# Mutating a minibinder against Ureaplasma diversum Prp

The binder covers a patch of strands and loops on the ribosomal processing cysteine protease Prp from Ureaplasma diversum. This surface includes a threonine-rich loop leading into a strand, a neighbouring stretch with an exposed leucine, and the charged C-terminal tail.

Target sequence: MIKIKAYKNALILNGHANFSAYGTDIVCAGVSAIVIGALNWFDQTTTKIQIKDGNCFISVLETDLKQQAYIEQIRTQLLAMVANYGSYLDLETINEFYRKEH

Starting minibinder, 85 residues: MSNPNARMEWLDSDEADDNGYVLDAVLVSDDSDDPAAAMYEDKDDNYVAVGIIDPDTLEVDFDEGGAETFDSMQDAYEYAASFVQ

This is the structural model for those sequences.
Amino acid sequence: MIKIKAYKNALILNGHANFSAYGTDIVCAGVSAIVIGALNWFDQTTTKIQIKDGNCFISVLETDLKQQAYIEQIRTQLLAMVANYGSYLDLETINEFYRKEH
Amino acid sequence: MSNPNARMEWLDSDEADDNGYVLDAVLVSDDSDDPAAAMYEDKDDNYVAVGIIDPDTLEVDFDEGGAETFDSMQDAYEYAASFVQ
């Protein structure tokens, strides 16, 4: 199952890279296409982008409303995926800025 | 940006050093092109901002180099930007 948390200024995506079920390869490909396709929207001098092994973390500054709108665009596209693949994809919308928890 | 003379240069790495610090970015002065501060994440899952001691090697001192911890990237950036001037 791919788990997504969408903050106002961040996107956290944690996939099990090896969902063994047949349908999960299509879901992973769709999610990757949405996220990878959006990376060039960001100003990478002010954006943290970390992608490894089906995990993704994107974080923009709280003062950067333009780049926050890109996070919202990605969220909207991923919501369409949830509508069709809800057994393999879980998206939580958190209407707050991302903060580290301890 | 709260400091127009500072820009972040993000590193595409998640490798921790021997003490668990992962370098995220350096802040560079536009005027001198010198890295002045570094932004890390530590083993306790904090953002860390610290002054750069040697711009040529990017050396920092987490104990005496003015390091501070934050729970938000924005707050770490604002503190790191204070080293650029």
């Amino acid at each position: 199952m791919i788990k997504i948390k969408a903050y106002k200024n961040a996107l956290i995506l944690n996939g099990h890279a090896n969902f063994s079920a047949y349908g999960t390869d299509i879901v992973c490909a769709g999610v990757s296409a949405i996220v990878i396709g959006a990376l060039n929207w960001f100003d990478q001098t002010t954006t943290k982008i970390q992608i490894k092994d089906g995990n993704c973390f994107i974080s923009v500054l709280e003062t950067d409303l333009k780049q926050q709108a890109y996070i919202e665009q990605i969220r909207t596209q991923l919501l369409a995926m949830v509508a069709n693949y809800g057994s393999y994809l879980d998206l939580e919308t958190i209407n707050e800025f991302y903060r580290k928890e301890h | 940006m709260s400091n127009p003379n500072a820009r972040m240069e993000w590193l595409d790495s998640d490798e921790a050093d021997d003490n668990g610090y992962v370098l995220d970015a350096v802040l560079v002065s536009d005027d001198s092109d010198d890295p002045a501060a570094a932004m890390y994440e530590d083993k306790d899952d904090n953002y860390v901002a610290v002054g750069i001691i040697d711009p040529d090697t990017l050396e920092v001192d987490f104990d005496e180099g003015g390091a501070e911890t934050f729970d938000s990237m924005q707050d770490a950036y604002e503190y790191a930007a204070s080293f650029v001037q």

All structures and binding effects described here are computed, and none is measured. Each candidate is made from the incumbent, the best design so far, and compared with it. Mutations always refer to the binder.

## Candidate 1: N46T

Asn46, in the binder's fourth strand, rests against the target's His102 and hydrogen-bonds to it. Predicted affinity with N46T is lower than the incumbent's.

Thr46 only grazes target Lys100. Binder Lys43 gains a backbone hydrogen bond to Lys100, but binder Asp44 loses its bond to His102, and Asp45 its packing and salt bridge with Lys100. The branched side chain may unsettle the grip on the tail. The starting design stays.

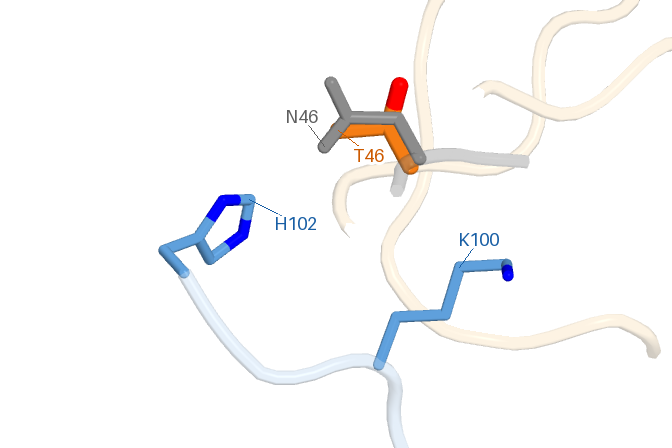
N46T near target Lys100 and His102, with the old side chain gray, the new one orange and target residues blue. Only one of the repeated predictions is pictured each time, with dashes for its possible hydrogen bonds; the discussion ignores those that don't recur across predictions.

## Candidate 2: N46Y/M73R

Asn46 changes together with Met73, a helix residue lying against target Ser59, Val60 and Leu61. The N46Y/M73R variant is predicted to be a much weaker binder than the incumbent.

No reliable complex emerges. A charge beside Leu61 or a bulky ring beside the tail could each be responsible.

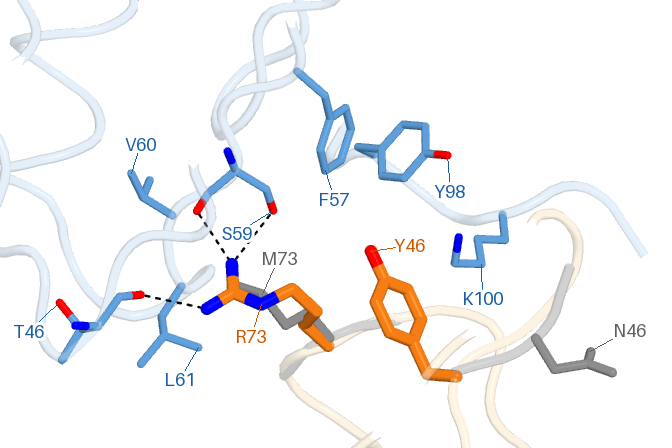
M73R and N46Y with target residues including Ser59, Val60, Leu61 and Lys100.

## Candidate 3: D24E/Y47Q

Asp24, in the second strand, forms a salt bridge with target Lys48, while Tyr47, in the fourth, lies against target Lys100. Introducing D24E/Y47Q brings a steep decline in predicted binding.

The binder's placement is uncertain. Glutamate keeps the charge at 24, so losing the ring at 47 seems the likelier cause, though the pair cannot be separated.

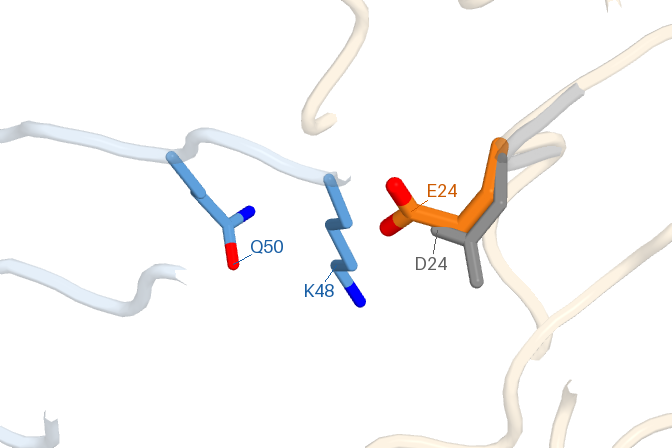
D24E, laid onto the incumbent's pose, near target Lys48 and Gln50.

## Candidate 4: E41K/M73G

Glu41, in the third strand, forms salt bridges with target Lys48 and Lys100, and Met73 covers target Ser59 to Leu61. The predicted outcome for E41K/M73G is a large loss of affinity.

There is no trustworthy pose to inspect. Lysine would put positive charge between the target lysines, while glycine removes packing and tends to destabilize a helix.

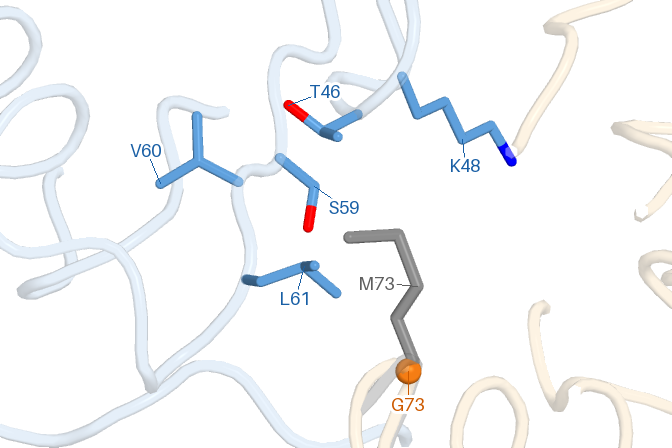
M73G, laid onto the incumbent's pose, near target Ser59, Val60 and Leu61.

## Candidate 5: W10Y/D71R

Trp10, in the first strand, lies along target Thr45 to Lys48 and hydrogen-bonds to the Thr45 backbone. Loop residue Asp71 has a salt bridge with target Arg99 and a backbone-to-backbone hydrogen bond with Lys100. With W10Y/D71R, the binder is expected to rank above the incumbent.

Tyr10 keeps the packing without the hydrogen bond. Arg71 preserves the backbone bond, lies against Arg99, Lys100 and His102, and hydrogen-bonds to His102, which binder Asn46 no longer packs against. Broader coverage of the tail may outweigh the lost salt bridge, but neither mutation is isolated. Both carry forward.

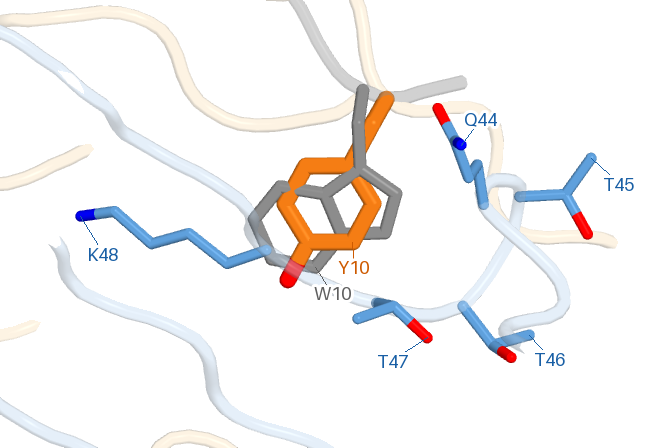
W10Y beside target Gln44 to Lys48.

## Candidate 6: D45A/Y47W

Asp45, in the fourth strand, forms a salt bridge with target Lys100, and Tyr47 rests against the same lysine. According to the prediction, D45A/Y47W binds far worse than the incumbent.

The model finds no dependable arrangement. Removing an acid and enlarging the ring could both disturb the site that holds Lys100.

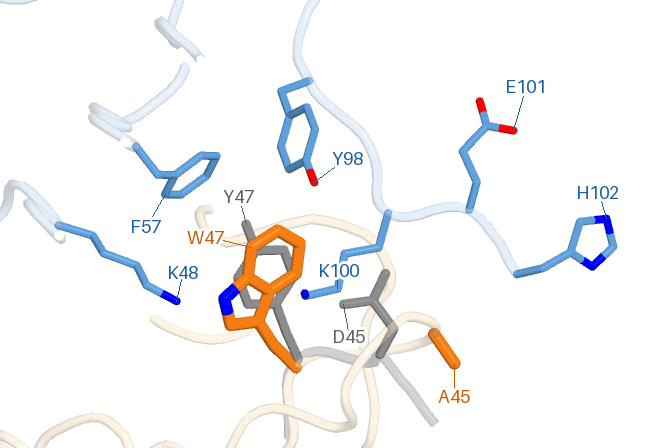
Y47W and D45A with target residues including Phe57, Tyr98, Lys100 and His102.

## Candidate 7: E41D/R71K

Glu41 bridges target Lys48 and Lys100, and Arg71 lies along target Arg99, Lys100 and His102. Computed affinity for E41D/R71K is far below the incumbent's.

Both mutations conserve charge, yet no convincing complex forms. Aspartate may be too short to reach both lysines, although a cost from Lys71 is not excluded.

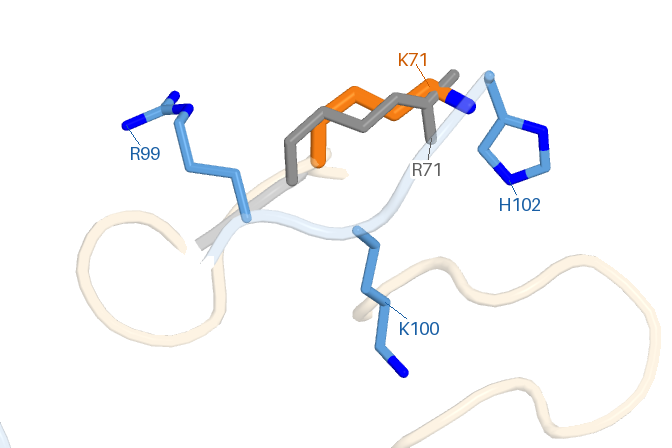
R71K, laid onto the incumbent's pose, near target Arg99, Lys100 and His102.

## Candidate 8: Q74E

Gln74, in the helix, sits against target Leu61, Glu62 and Thr63 and hydrogen-bonds to the Glu62 backbone. Q74E is modelled as a much weaker binder than the incumbent.

This mutation alone leaves the pose unresolved. Glutamate cannot donate a side-chain hydrogen bond, and it brings negative charge close to Glu62, either of which could explain the loss.

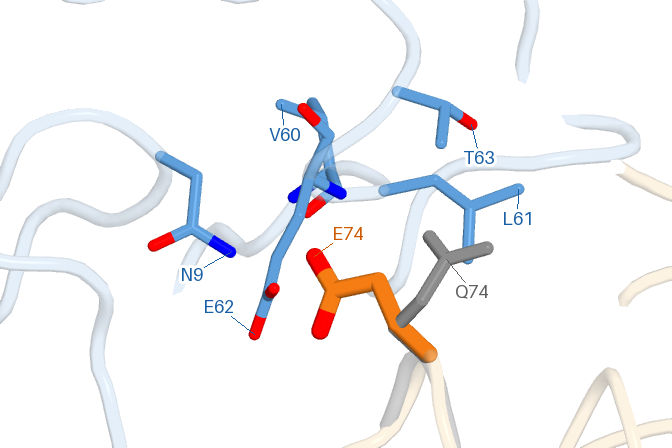
Q74E, laid onto the incumbent's pose, near target Leu61, Glu62 and Thr63.

## Candidate 9: Y10D/Q74T

Tyr10 covers target Thr45 to Lys48, and Gln74 meets target Leu61 to Thr63. Introducing Y10D/Q74T gives a decline in predicted binding.

Asp10 only brushes Thr47, Lys48 and Ile49, although binder Met8 gains a backbone hydrogen bond with Thr45. Thr74 keeps Leu61 and the bond to Glu62 but loses Thr63. Both side chains are smaller, so reduced packing is a plausible cause.

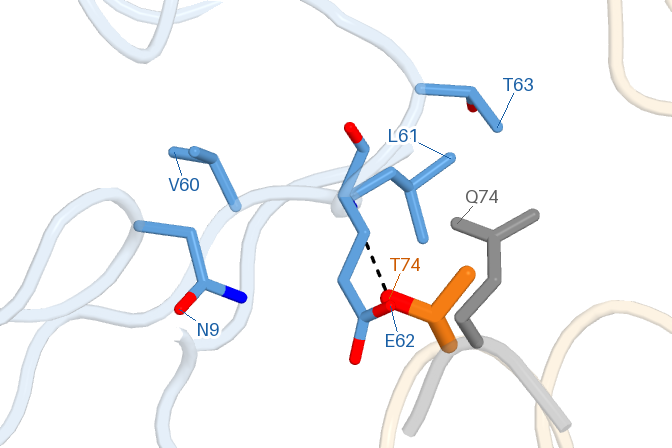
Q74T near target Leu61, Glu62 and Thr63.

## Candidate 10: D12Y/R71K

Loop residue Asp12 makes only faint contact with target Ile49, while Arg71 lies along the target's tail. For D12Y/R71K, the predicted outcome is a gain of affinity.

Tyr12 settles against target Gln44 and Ile49 and hydrogen-bonds to the backbone of Gln44 and Thr47. Lys71 retains the backbone bond with Lys100, packs against Lys100 and His102, and hydrogen-bonds to the Glu101 backbone. The ring probably helps by filling unused surface, though its share is not isolated here. Lysine's tolerance at 71 also points to E41D as the problem in candidate 7. Both mutations enter the incumbent.

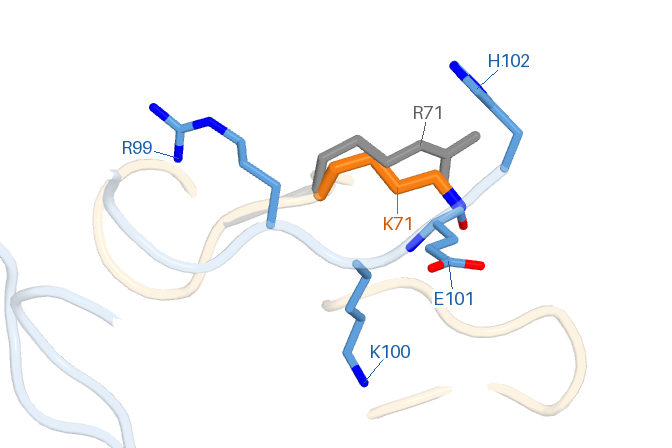
R71K beside target Arg99 to His102.

## Candidate 11: E41Q

Glu41 still pairs with target Lys48 and Lys100. With E41Q, the binder is predicted to rank far below the incumbent.

No credible pose remains. Glutamine has nearly the same shape without the charge, which suggests that the salt bridges matter. Together with the lysine and aspartate variants, this implies a need for both negative charge and reach.

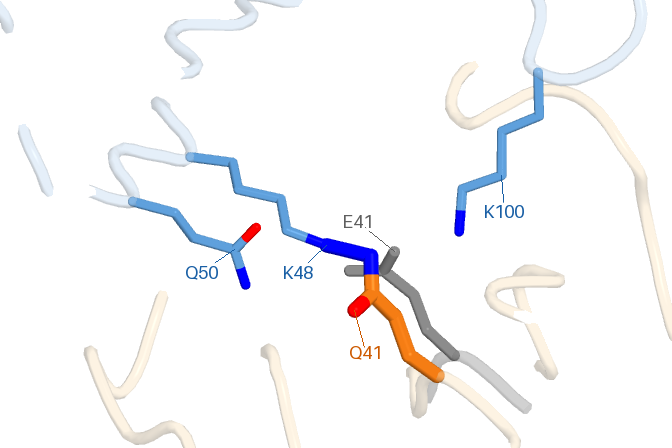
E41Q near target Lys48, Gln50 and Lys100.

## Candidate 12: M8L/Y47E

Met8, in the first strand, contacts target Thr46 and Leu61, and Tyr47 supports target Lys100. The prediction has M8L/Y47E binding far worse than the incumbent.

The complex is again poorly defined. An acid at 47 might seem to suit Lys100, but it sacrifices the ring that lies against the lysine. The effect of Leu8 alone is unknown.

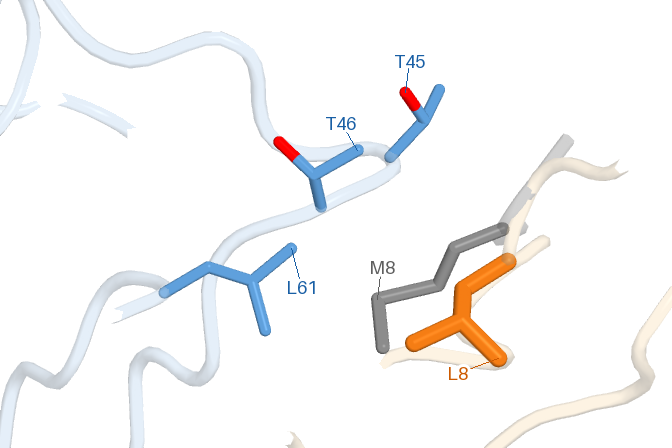
M8L, laid onto the incumbent's pose, near target Thr45, Thr46 and Leu61.

## Candidate 13: Y10F/Y12D

Tyr10 covers target Thr45 to Lys48 and now shares a backbone hydrogen bond with Thr45. Tyr12 holds target Gln44, Thr47 and Ile49. Predicted affinity with Y10F/Y12D is lower than the incumbent's.

Phe10 keeps the packing but not the backbone bond, and Asp12 has no lasting target contact. Binder Asp24 regains a salt bridge with Lys48, evidently too little to compensate. The loss of Tyr12 is the likelier cause.

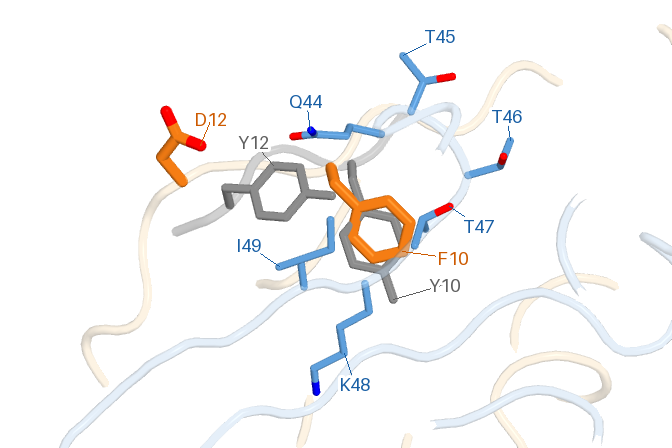
Y10F and Y12D beside target Gln44 to Ile49.

## Candidate 14: S72E/Y77V

Loop residue Ser72 lies against target Arg99, and helix residue Tyr77 against target Leu61. S72E/Y77V is expected to be a much weaker binder than the incumbent.

The pose is too uncertain to show whether Glu72 pairs with Arg99. Valine could leave Leu61 uncovered and is less suited to a helix, but either mutation may be at fault.

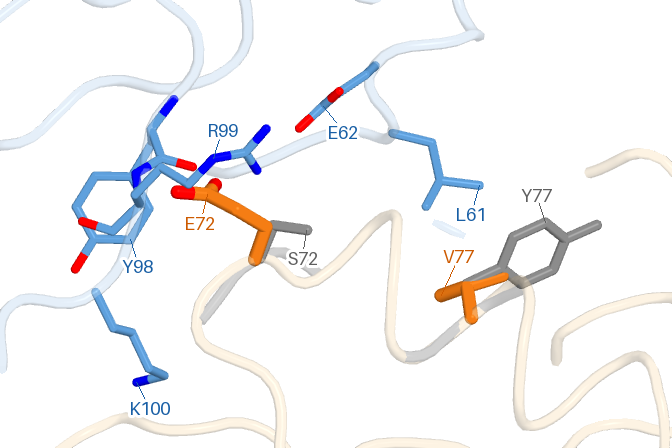
S72E and Y77V, laid onto the incumbent's pose, with target residues including Leu61 and Arg99.

## Candidate 15: Y12M

Tyr12 packs against target Gln44 and Ile49 and hydrogen-bonds to the Gln44 and Thr47 backbone. Introducing Y12M produces a decline in computed binding.

Met12 merely skims Ile49. This single mutation supports a contribution from Tyr12 itself, probably through its flat ring and hydroxyl, which a flexible hydrophobic chain does not replace.

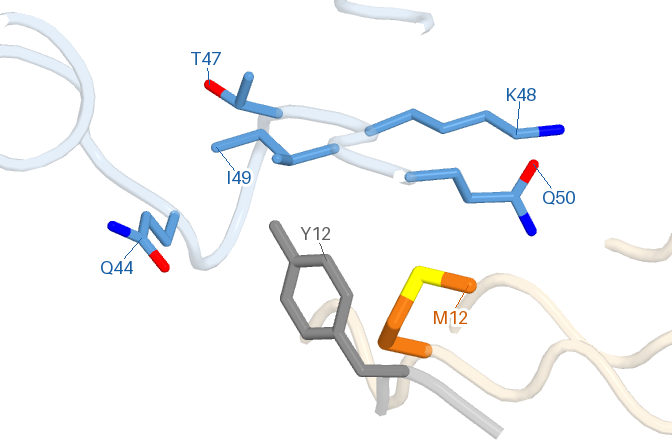
Y12M near target Gln44, Thr47 and Ile49.

## Candidate 16: Y47F/Q74E

Tyr47 rests against target Lys100, while Gln74 packs along target Leu61 to Thr63 and now hydrogen-bonds to the backbone of both Glu62 and Thr63. The predicted result of Y47F/Q74E is a large loss of affinity.

No reliable pose appears. Q74E had that effect alone on an earlier incumbent, so this pair says little about Phe47.

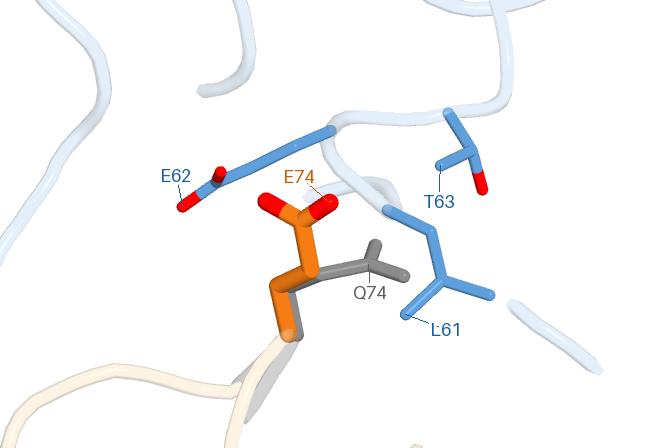
Q74E, laid onto the incumbent's pose, near target Leu61, Glu62 and Thr63.

## Candidate 17: Y47F

Here the only change is removal of the hydroxyl from Tyr47, whose ring lies against target Lys100. With Y47F, the binder is predicted to rank far below the incumbent.

Phe47 still meets Lys100 and adds target Tyr98, so the contacts do not explain the drop. The hydroxyl may serve a polar or structural role, which would fit the losses in all the other variants at 47.

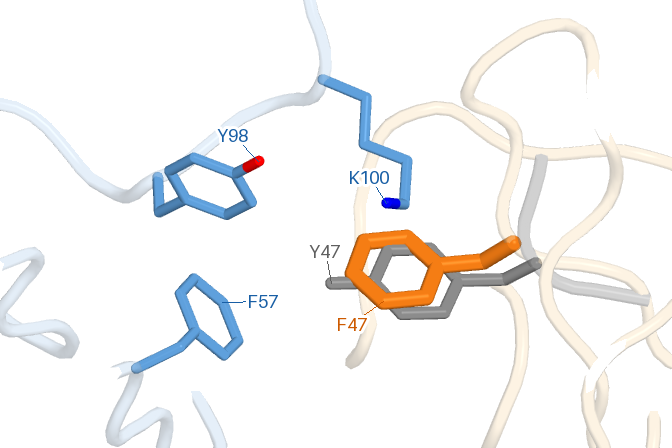
Y47F near target Phe57, Tyr98 and Lys100.

## Candidate 18: Y10W/Y47F

Tyr10 lies along target Thr45 to Lys48, and Tyr47 against target Lys100. According to the model, Y10W/Y47F binds far worse than the incumbent.

Phe47 again meets Tyr98 and Lys100. Trp10 packs against Thr47 and Lys48 and hydrogen-bonds to the Gln44 and Thr47 backbone, while binder Tyr12 loses its Gln44 packing and Thr47 bond, suggesting that the rings compete. Binder Asp14 and Asp24 gain salt bridges with target Lys52 and Lys48, respectively. Y47F alone could account for the result.

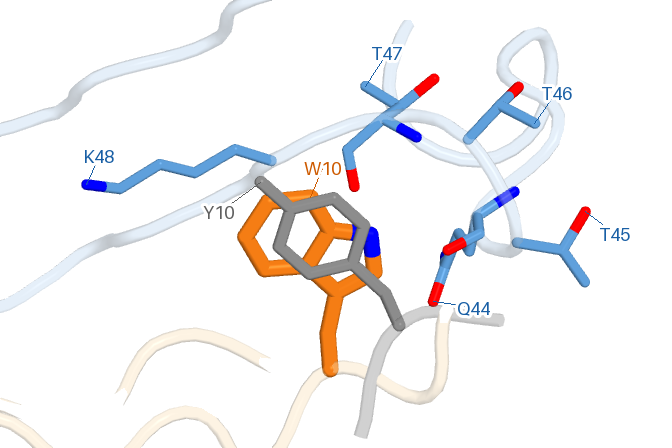
Y10W beside target Gln44 to Lys48.

## Candidate 19: M73I

Met73 extends from the helix onto target Ser59, Val60 and Leu61. Predicted affinity with M73I is higher than the incumbent's.

Ile73 only lightly contacts target Asn9, Val60 and Leu61. Binder Asp24 regains its salt bridge with Lys48, and Asp45 hydrogen-bonds to the target's Glu101 backbone, while Ser72 loses Arg99 and Gln74 loses Leu61. Local contacts do not explain the gain, though a compact hydrophobic side chain may let the binder seat better overall. The mutation is kept.

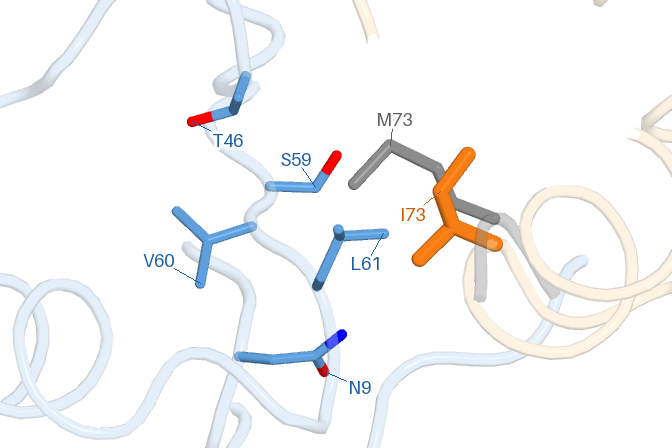
M73I with target residues including Asn9, Val60 and Leu61.

## The resulting design

Candidate 19 is the best overall, carrying W10Y/D12Y/D71K/M73I relative to the start. It is predicted to bind far better than the starting design, and its interface is modelled with confidence.

Final sequence: MSNPNARMEYLYSDEADDNGYVLDAVLVSDDSDDPAAAMYEDKDDNYVAVGIIDPDTLEVDFDEGGAETFKSIQDAYEYAASFVQ

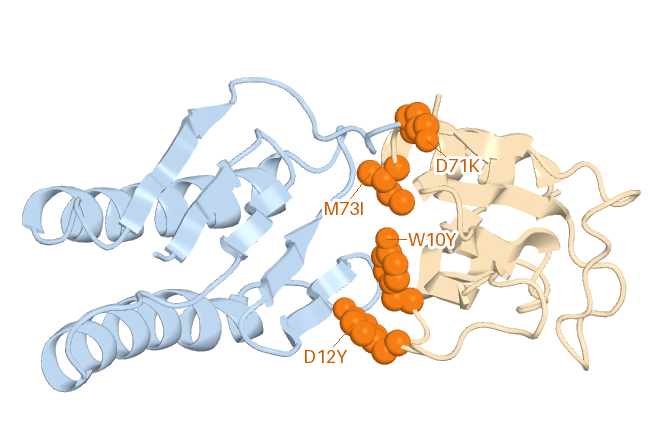
The whole final complex, with the target pale blue, the binder pale orange and side chains that differ from the start as orange spheres.

## What this target wants

Around target Lys48 and Lys100, the predictions favor acids at binder positions 24, 41 and 45, with tyrosine at 47. Glu41 and Tyr47 have the firmest support, since even glutamine and phenylalanine, respectively, cause large predicted losses. Position 71 favors lysine or arginine lying along the tail with a backbone bond to Lys100, although that preference comes only from paired mutations.

Along target Gln44 to Ile49, the predictions favor tyrosines at binder positions 10 and 12, combining broad packing with hydrogen bonds to the target backbone. Around target Leu61, they favor isoleucine over methionine at 73 and a neutral glutamine at 74 bonding to Glu62 and Thr63. Binder Met8 and Tyr77 cover Leu61, but neither is tested alone.

The changes to avoid, on these predictions, are neutralizing, reversing or shortening Glu41, replacing Tyr47 or Tyr12, putting an acid at 74 and putting threonine at 46. Arginine or glycine at 73 and aspartate at 10 also look unfavorable, though each appears only alongside another mutation.